# Exploring a minibinder for tRNA-specific adenosine deaminase

The target is tRNA-specific adenosine deaminase.

Target sequence: MNNADHNPPDPKGDPKGDPMSVAFAEARAAAARGEVPVGAAIVRDGRVVASAGNRPRGMRDPSAHAEMLAIRLACEALDDERLSGCDLYVTLEPCTMCAGAISFARIRRVYYAAHDPKGGAVDNGVRFFDQPTCHHAPEVYGGIRESEAAALLKEFFEGRR

Starting minibinder: QHYFPRNGPDSIADVQEVFRVFALDPDFTAEQLREFIRNSRLSDAEKEEIERELLRELERLRQ

Modelled complex:
Amino acid sequence: MNNADHNPPDPKGDPKGDPMSVAFAEARAAAARGEVPVGAAIVRDGRVVASAGNRPRGMRDPSAHAEMLAIRLACEALDDERLSGCDLYVTLEPCTMCAGAISFARIRRVYYAAHDPKGGAVDNGVRFFDQPTCHHAPEVYGGIRESEAAALLKEFFEGRR
Amino acid sequence: QHYFPRNGPDSIADVQEVFRVFALDPDFTAEQLREFIRNSRLSDAEKEEIERELLRELERLRQ
């Protein structure tokens, strides 16, 4: 009866090979820091190459969204300003700023969880990837685990009143 | 609720890759899989074949 032979403990919120779960772990970590709980992960060739959570308060930087930080980290990890062939997973619909950065990075696909009617710029607001000045538009898939992302945001804002 | 682009993937490999992302969402349903395939840019014959394959795979993953 060796119940731990081949089962090292897995850290909670750190699942292997599931990039949306990595993005959710970053969102929960952002909530623990008092940041709006948004998380992002960037994947190349089936592996997460960068992940980040929202940090505008901690960094005193209004542009320090999860997507922006993940893009910067991925560019450093890959030594390239273009993330061609990379996919972005994010827990909330990207805003106008992040949609622009996604386009400049040449990201192949965006997977997002919760829609954002107030601040989103993909399926809401300006719909940035449909604009004539957007020279590169990713494939976009939204609503992946949307209820989980929405609940996380709701709990965060209700807890802070 | 899921957003699937009207001009979805145009190869079997890309359909399978996107399916694997959605299949990890426990709320993703067979009906949504059919809609995803319908919105792809595969031929009708390819759609029929890949639909059967991926519905079986989704069922296995839900067991």

All structures and binding outcomes here are computational predictions, and none has been measured in an experiment.

## 1. p.Phe22Pro/p.Asp25Ser

The starting sequence is our baseline. Phe22, in the binder's first helix, rests against target Tyr141 and Ile144, while Asp25, in the following loop, touches target Arg145 and hydrogen-bonds to its backbone.

This design underperforms the baseline in silico by a wide margin, and no reliable binding arrangement emerges. Proline may disrupt the helix, and serine may be too short to reach Arg145, but either replacement could be responsible.

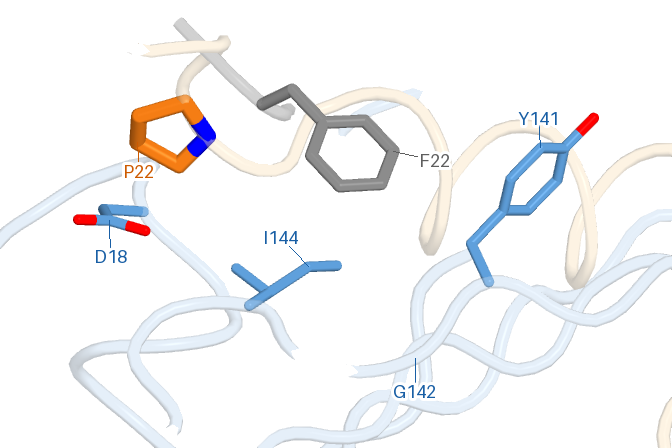
The p.Phe22Pro replacement laid onto the baseline pose near target Tyr141 and Ile144, with the old side chain gray, the new one orange and target residues blue. These views use one predicted model apiece and draw its polar contacts as dashes; only those that persist from model to model count as bonds in the text.

## 2. p.Asp14Glu/p.Val18Asp

Both positions lie in the binder's first helix. Asp14 forms a salt bridge with target Arg109, and Val18 nestles against target Arg109 and Tyr141.

In silico, the pair badly underperforms. The binder cannot be placed with confidence. Burying a charge where valine met an aromatic ring is a plausible cost, though the longer acid at position 14 may contribute.

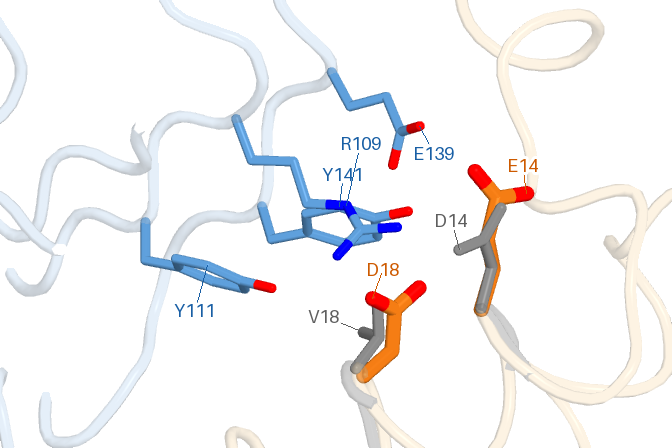
The p.Asp14Glu/p.Val18Asp replacements laid onto the baseline pose, with target Arg109 and Tyr141.

## 3. p.Tyr3Val/p.Pro9Phe

Tyr3, in the binder's N-terminal loop, lies against target Asp123, Val140 and Gly142, and makes a backbone-to-backbone hydrogen bond with Gly142. Binder Pro9 only grazes target Tyr141.

The result underperforms heavily in silico. Val3 keeps its hold on Gly142 but loses Asp123 and Val140, while Phe9 merely brushes target Glu139. Binder Val21 picks up target Ile144. The lost tyrosine contacts may matter, as may the loss of proline's rigidity.

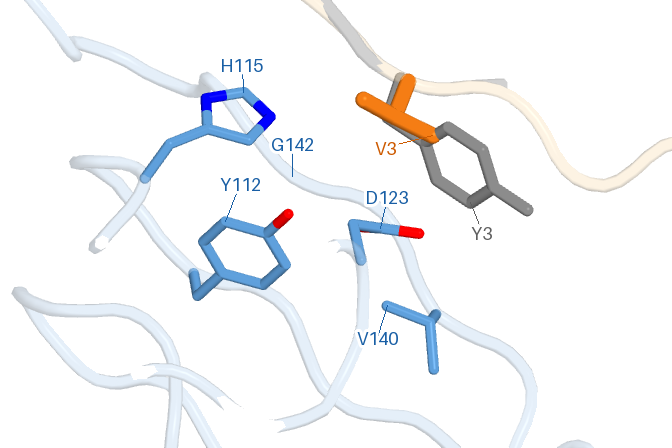
The p.Tyr3Val replacement beside target Asp123, Val140 and Gly142.

## 4. p.Val21Met

From the binder's first helix, Val21 presses against Tyr89 and Tyr111 on the target's strands.

Methionine underperforms valine in silico, and the gap is large. It touches the same tyrosines, while binder Tyr3 loses target Val140. These contacts hardly explain such a drop, although the longer side chain may fit the space poorly.

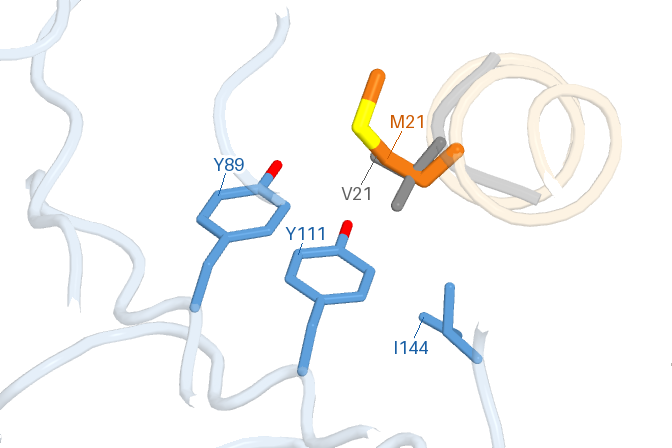
The p.Val21Met replacement with target Tyr89 and Tyr111.

## 5. p.Glu17Asn/p.Leu24Ile

Binder Glu17 forms salt bridges with target Arg108 and Arg109, despite the like-charged target Asp87 nearby. Leu24, at the end of the same helix, leans on target Asp18.

Together, the replacements sharply underperform in silico. Asn17 has no lasting partner, and Ile24 only skims target Asp18 and Arg145. Target Arg109 gains packing from binder Asp14 but loses it from binder Val18. The missing salt bridges are the likeliest cause, though this design cannot separate the replacements.

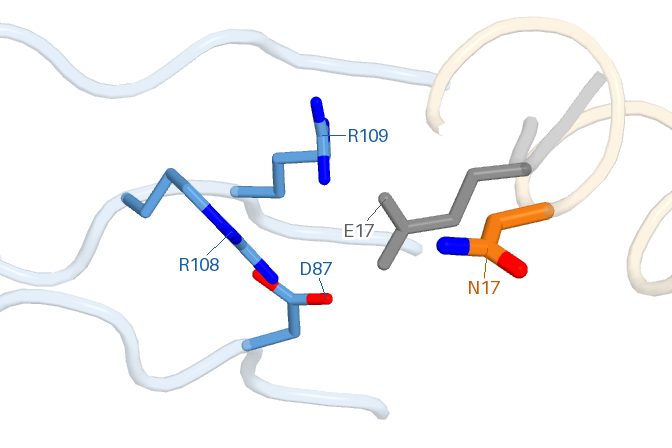
The p.Glu17Asn replacement near target Asp87, Arg108 and Arg109.

## 6. p.Asp14Glu/p.Phe22Lys

These replacements lengthen binder Asp14, which pairs with target Arg109, and put a charge in place of binder Phe22, which covers target Tyr141 and Ile144.

The design underperforms severely in silico, yielding no trustworthy complex. Lysine is probably a poor match for that hydrophobic patch. However, Glu14 also appears in design 2, so it remains a suspect.

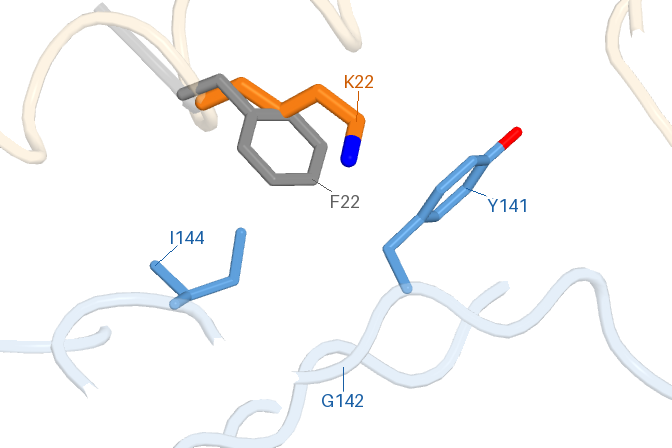
The p.Phe22Lys replacement near target Tyr141 and Ile144.

## 7. p.Tyr3Leu

Leucine alone replaces binder Tyr3, the loop residue that contacts target Asp123, Val140 and Gly142.

It underperforms the baseline in silico. Leu3 makes only glancing contact with target Tyr141 and Gly142, and the backbone hydrogen bond disappears. Binder His2 now touches target Asp123, but binder Gln1 loses its backbone hydrogen bond to target Glu146. The loop seems to shift, suggesting that hydrophobicity alone cannot hold it in place.

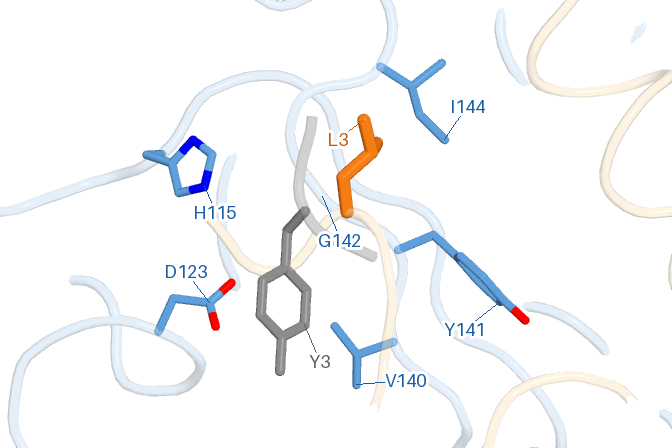
The p.Tyr3Leu replacement with target Asp123, Tyr141 and Gly142.

## 8. p.Glu17Asn

Here binder Glu17, the partner of target Arg108 and Arg109, becomes asparagine while binder Leu24 stays intact.

On its own, this replacement greatly underperforms in silico. The shorter, neutral Asn17 again makes no consistent contact with the target. It is enough to cause a drop like that in design 5, which suggests that the salt bridges outweigh any repulsion from target Asp87.

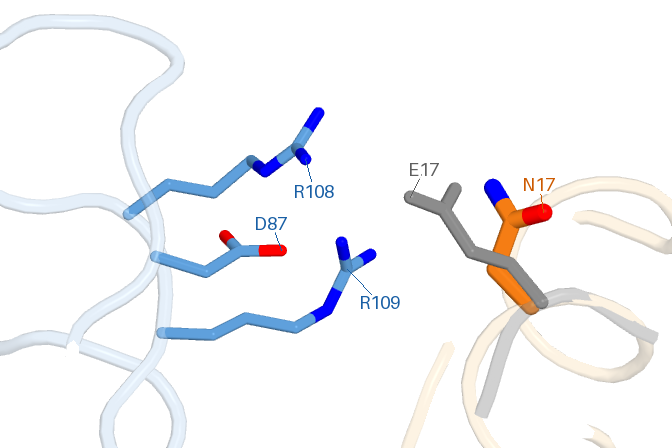
The p.Glu17Asn replacement beside target Arg108 and Arg109.

## 9. p.Phe36Ala

Phe36 reaches from the binder's second helix to target Tyr141.

Trimming it to alanine gives a design that underperforms in silico. Ala36 no longer reaches the target, although binder Pro9 settles against Tyr141. Binder Gln1, Tyr3 and Val18 also lose their respective contacts with target Glu146, Val140 and Arg109. Such scattered losses suggest that the ring helps support the wider binding surface.

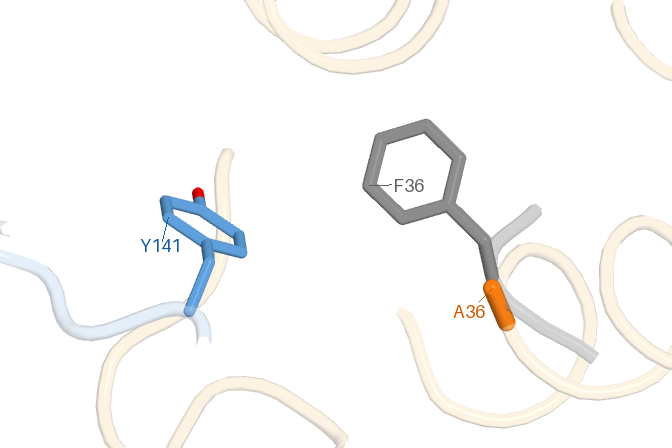
The p.Phe36Ala replacement with target Tyr141.

## 10. p.Phe22Trp

Binder Phe22, seated on target Tyr141 and Ile144, becomes the larger aromatic tryptophan.

The baseline outperforms this design in silico. Trp22 keeps those partners and adds target Gly143, but binder Gln1 lets go of target Glu146, and binder Tyr3 of target Asp123 and Val140. The extra bulk may crowd the binder's N-terminal loop.

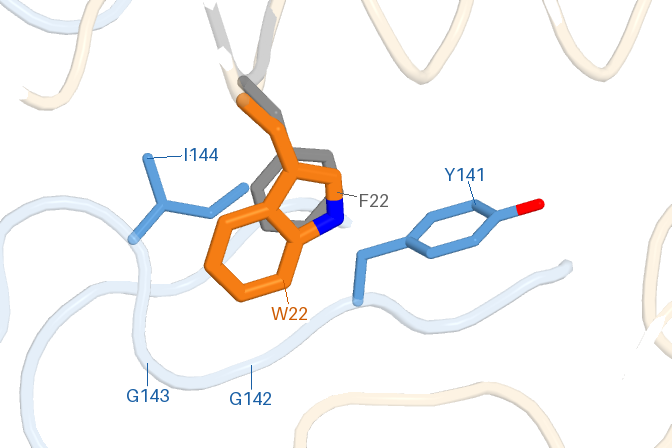
The p.Phe22Trp replacement among target Tyr141, Gly143 and Ile144.

## 11. p.Glu17Arg

This replacement reverses the charge of binder Glu17, which bridges to target Arg108 and Arg109 close to target Asp87.

Arginine underperforms dramatically in silico, leaving the binder's position uncertain. Repulsion from the target's arginines probably overwhelms any attraction to Asp87. Like asparagine, it removes the acid this site appears to need.

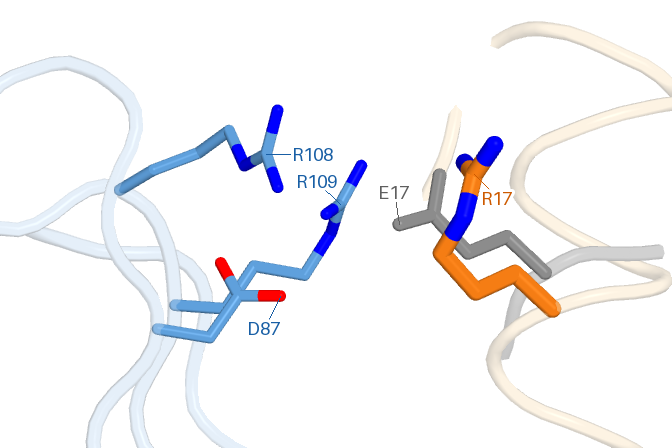
The p.Glu17Arg replacement with target Asp87, Arg108 and Arg109.

## 12. p.Tyr3Thr/p.Val18Pro

Binder Tyr3 contacts target Asp123, Val140 and Gly142, while binder Val18 sits against target Arg109 and Tyr141.

In silico, this design roughly matches the baseline, which stays in place. Thr3 retains the backbone pairing with Gly142 and adds hydrogen bonds to Asp123 and the Gly142 backbone. Pro18 keeps Tyr141 but loses Arg109. Binder Pro5, Glu17 and Val21 gain packing against target Glu139, Arg109 and Ile144, respectively. The replacements could each be neutral, or their effects could cancel.

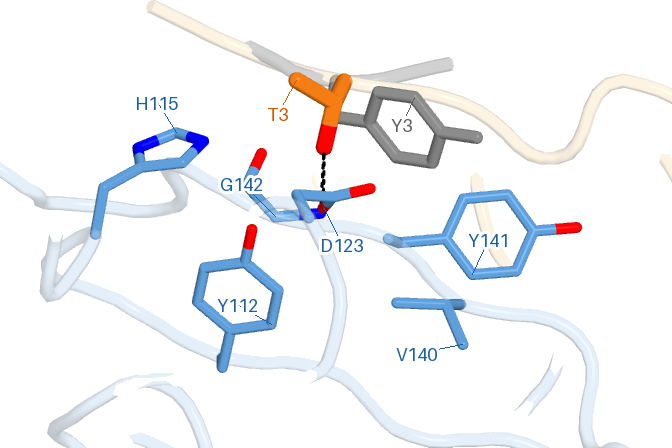
The p.Tyr3Thr replacement beside target Asp123 and Gly142.

## 13. p.Phe22His

Histidine puts a smaller, more polar ring in place of binder Phe22, against target Tyr141 and Ile144.

The design underperforms in silico. His22 touches the same residues, but binder Gln1 loses its hydrogen bond to target Glu146. This patch probably prefers a nonpolar partner, so a ring alone is not enough.

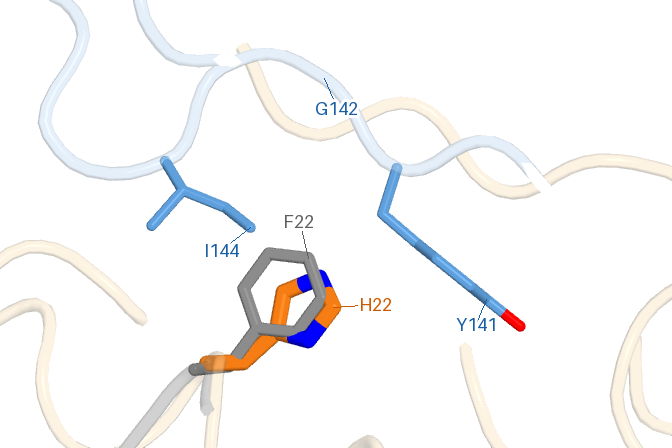
The p.Phe22His replacement with target Tyr141 and Ile144.

## 14. p.Tyr3Thr

Threonine again replaces binder Tyr3 beside target Asp123, Val140 and Gly142, this time with binder Val18 unchanged.

It outperforms the baseline in silico and is carried forward. Thr3 preserves the backbone pairing, adds hydrogen bonds to Asp123 and the Gly142 backbone, and touches target His115. Binder His2 also gains a hydrogen bond to the backbone of target Gly143.

A short side chain bearing a hydroxyl seems to fasten this loop in a way that valine and leucine cannot. The comparison also suggests that Pro18 cancels this benefit in design 12.

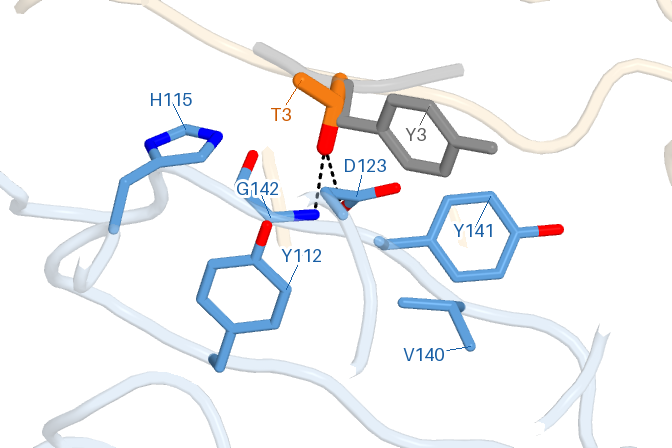
The p.Tyr3Thr replacement with target His115, Asp123 and Gly142.

## 15. p.His2Phe/p.Phe22Leu

In the new baseline, binder His2 hydrogen-bonds to the backbone of target Gly143 and touches target Ile144. Binder Phe22 still covers target Tyr141 and Ile144.

This pair outperforms in silico by a wide margin and becomes the baseline. Phe2 gives up the hydrogen bond and lies against Gly143 and Ile144, while Leu22 keeps the old phenylalanine's partners. A more hydrophobic ring at position 2 and a compact, nonpolar residue at 22 may enclose Ile144 more snugly. Neither is tested alone, so the gain belongs to the pair.

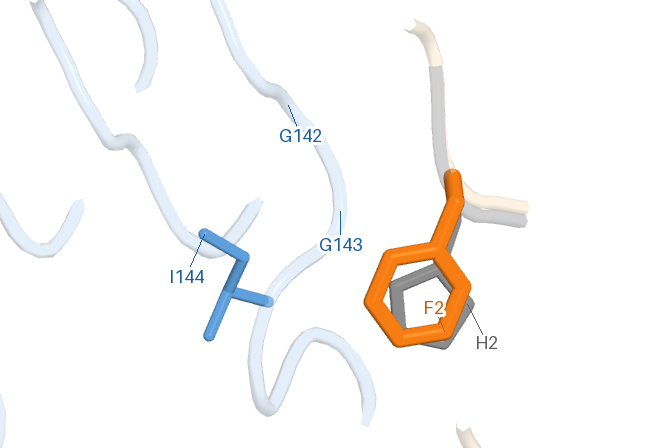
The p.His2Phe replacement beside target Gly143 and Ile144.

## 16. p.Gln1Gly

Gln1, the binder's first residue, hydrogen-bonds to target Glu146 through its backbone.

Glycine performs about equally in silico, and the baseline keeps Gln1. The hydrogen bond survives, as one might expect of an interaction that needs no binder side chain.

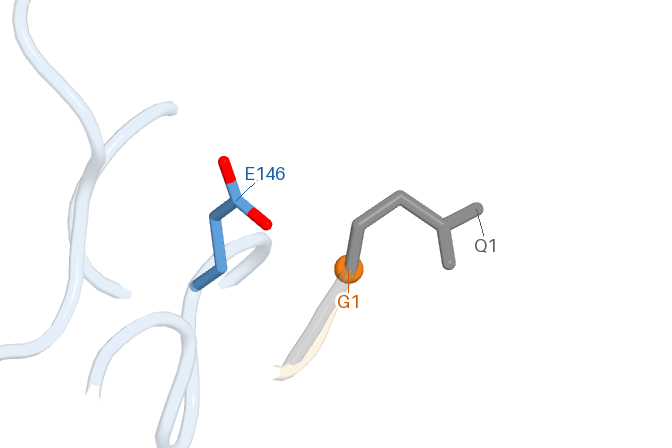
The p.Gln1Gly replacement near target Glu146.

## 17. p.Asn7Gln

Asn7, in the binder's N-terminal loop, makes only faint contact with target Glu139.

Lengthening it to glutamine makes little difference in silico, so it is not adopted. Gln7 is just as loosely engaged, suggesting that neither amide contributes much here.

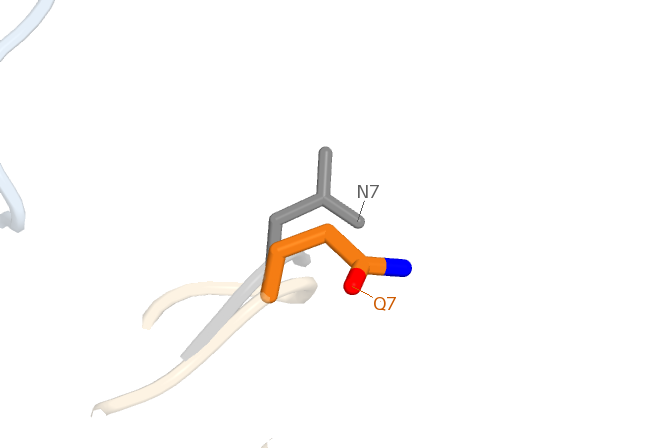
The p.Asn7Gln replacement, with no target residue close enough to be drawn.

## 18. p.Gly8Glu/p.Asp14Tyr

Binder Gly8 is a loop residue that scarcely reaches target Glu139, while binder Asp14 supplies a salt bridge to target Arg109.

The design underperforms steeply in silico, with no dependable pose, and is set aside. Tyrosine cannot make that salt bridge, while Glu8 may repel Glu139 or restrict a turn that needs glycine's flexibility. Either could account for the result.

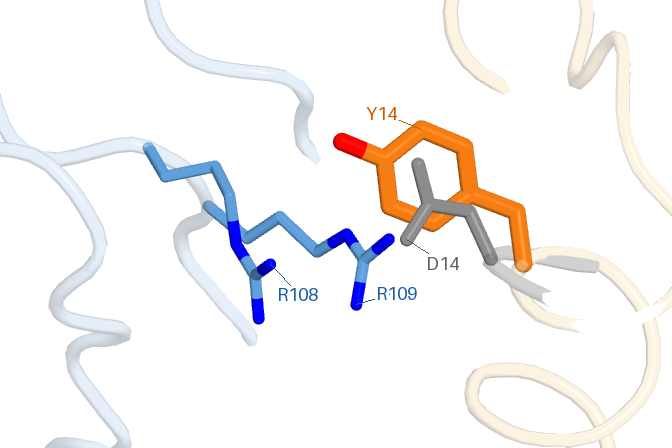
The p.Asp14Tyr replacement with target Arg108 and Arg109.

## What the predictions favor

The best design is number 15, carrying p.His2Phe/p.Tyr3Thr/p.Phe22Leu. It far outperforms the starting binder in silico, and its interface is predicted with confidence.

Final sequence: QFTFPRNGPDSIADVQEVFRVLALDPDFTAEQLREFIRNSRLSDAEKEEIERELLRELERLRQ

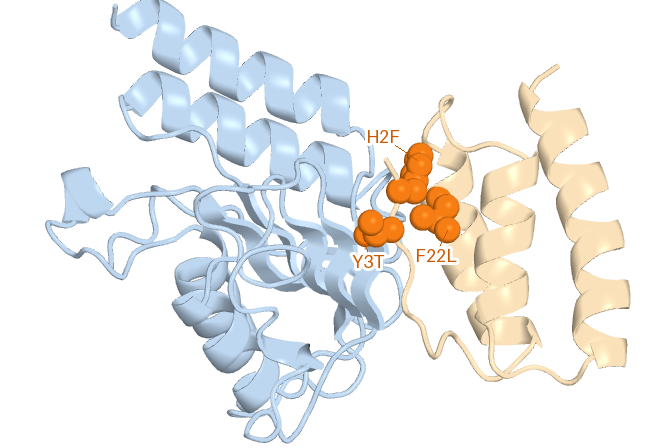
The final complex, with the target pale blue, the binder pale orange and side chains that differ from the start as orange spheres.

The predictions favor a binder loop fastened along target Gly142 to Ile144. Threonine at binder position 3 supplies hydrogen bonds to target Asp123 and Gly142, whereas leucine appears to dislodge the loop. Binder positions 1 and 7 tolerate the replacements tried.

Around target Tyr141 and Ile144, they favor well-fitted hydrophobic side chains: binder Phe2 together with Leu22, supported by Val18 and Phe36. Binder Val21 suits target Tyr89 and Tyr111. Avoid methionine at 21, tryptophan or histidine at 22, and alanine at 36, and be wary of charges or prolines at 18 and 22.

Facing target Arg108 and Arg109, the predictions favor keeping binder Glu17 acidic and avoiding neutral or positive replacements. Binder Asp14 and Asp25, the latter beside target Arg145, also look worth keeping, although neither is tested alone.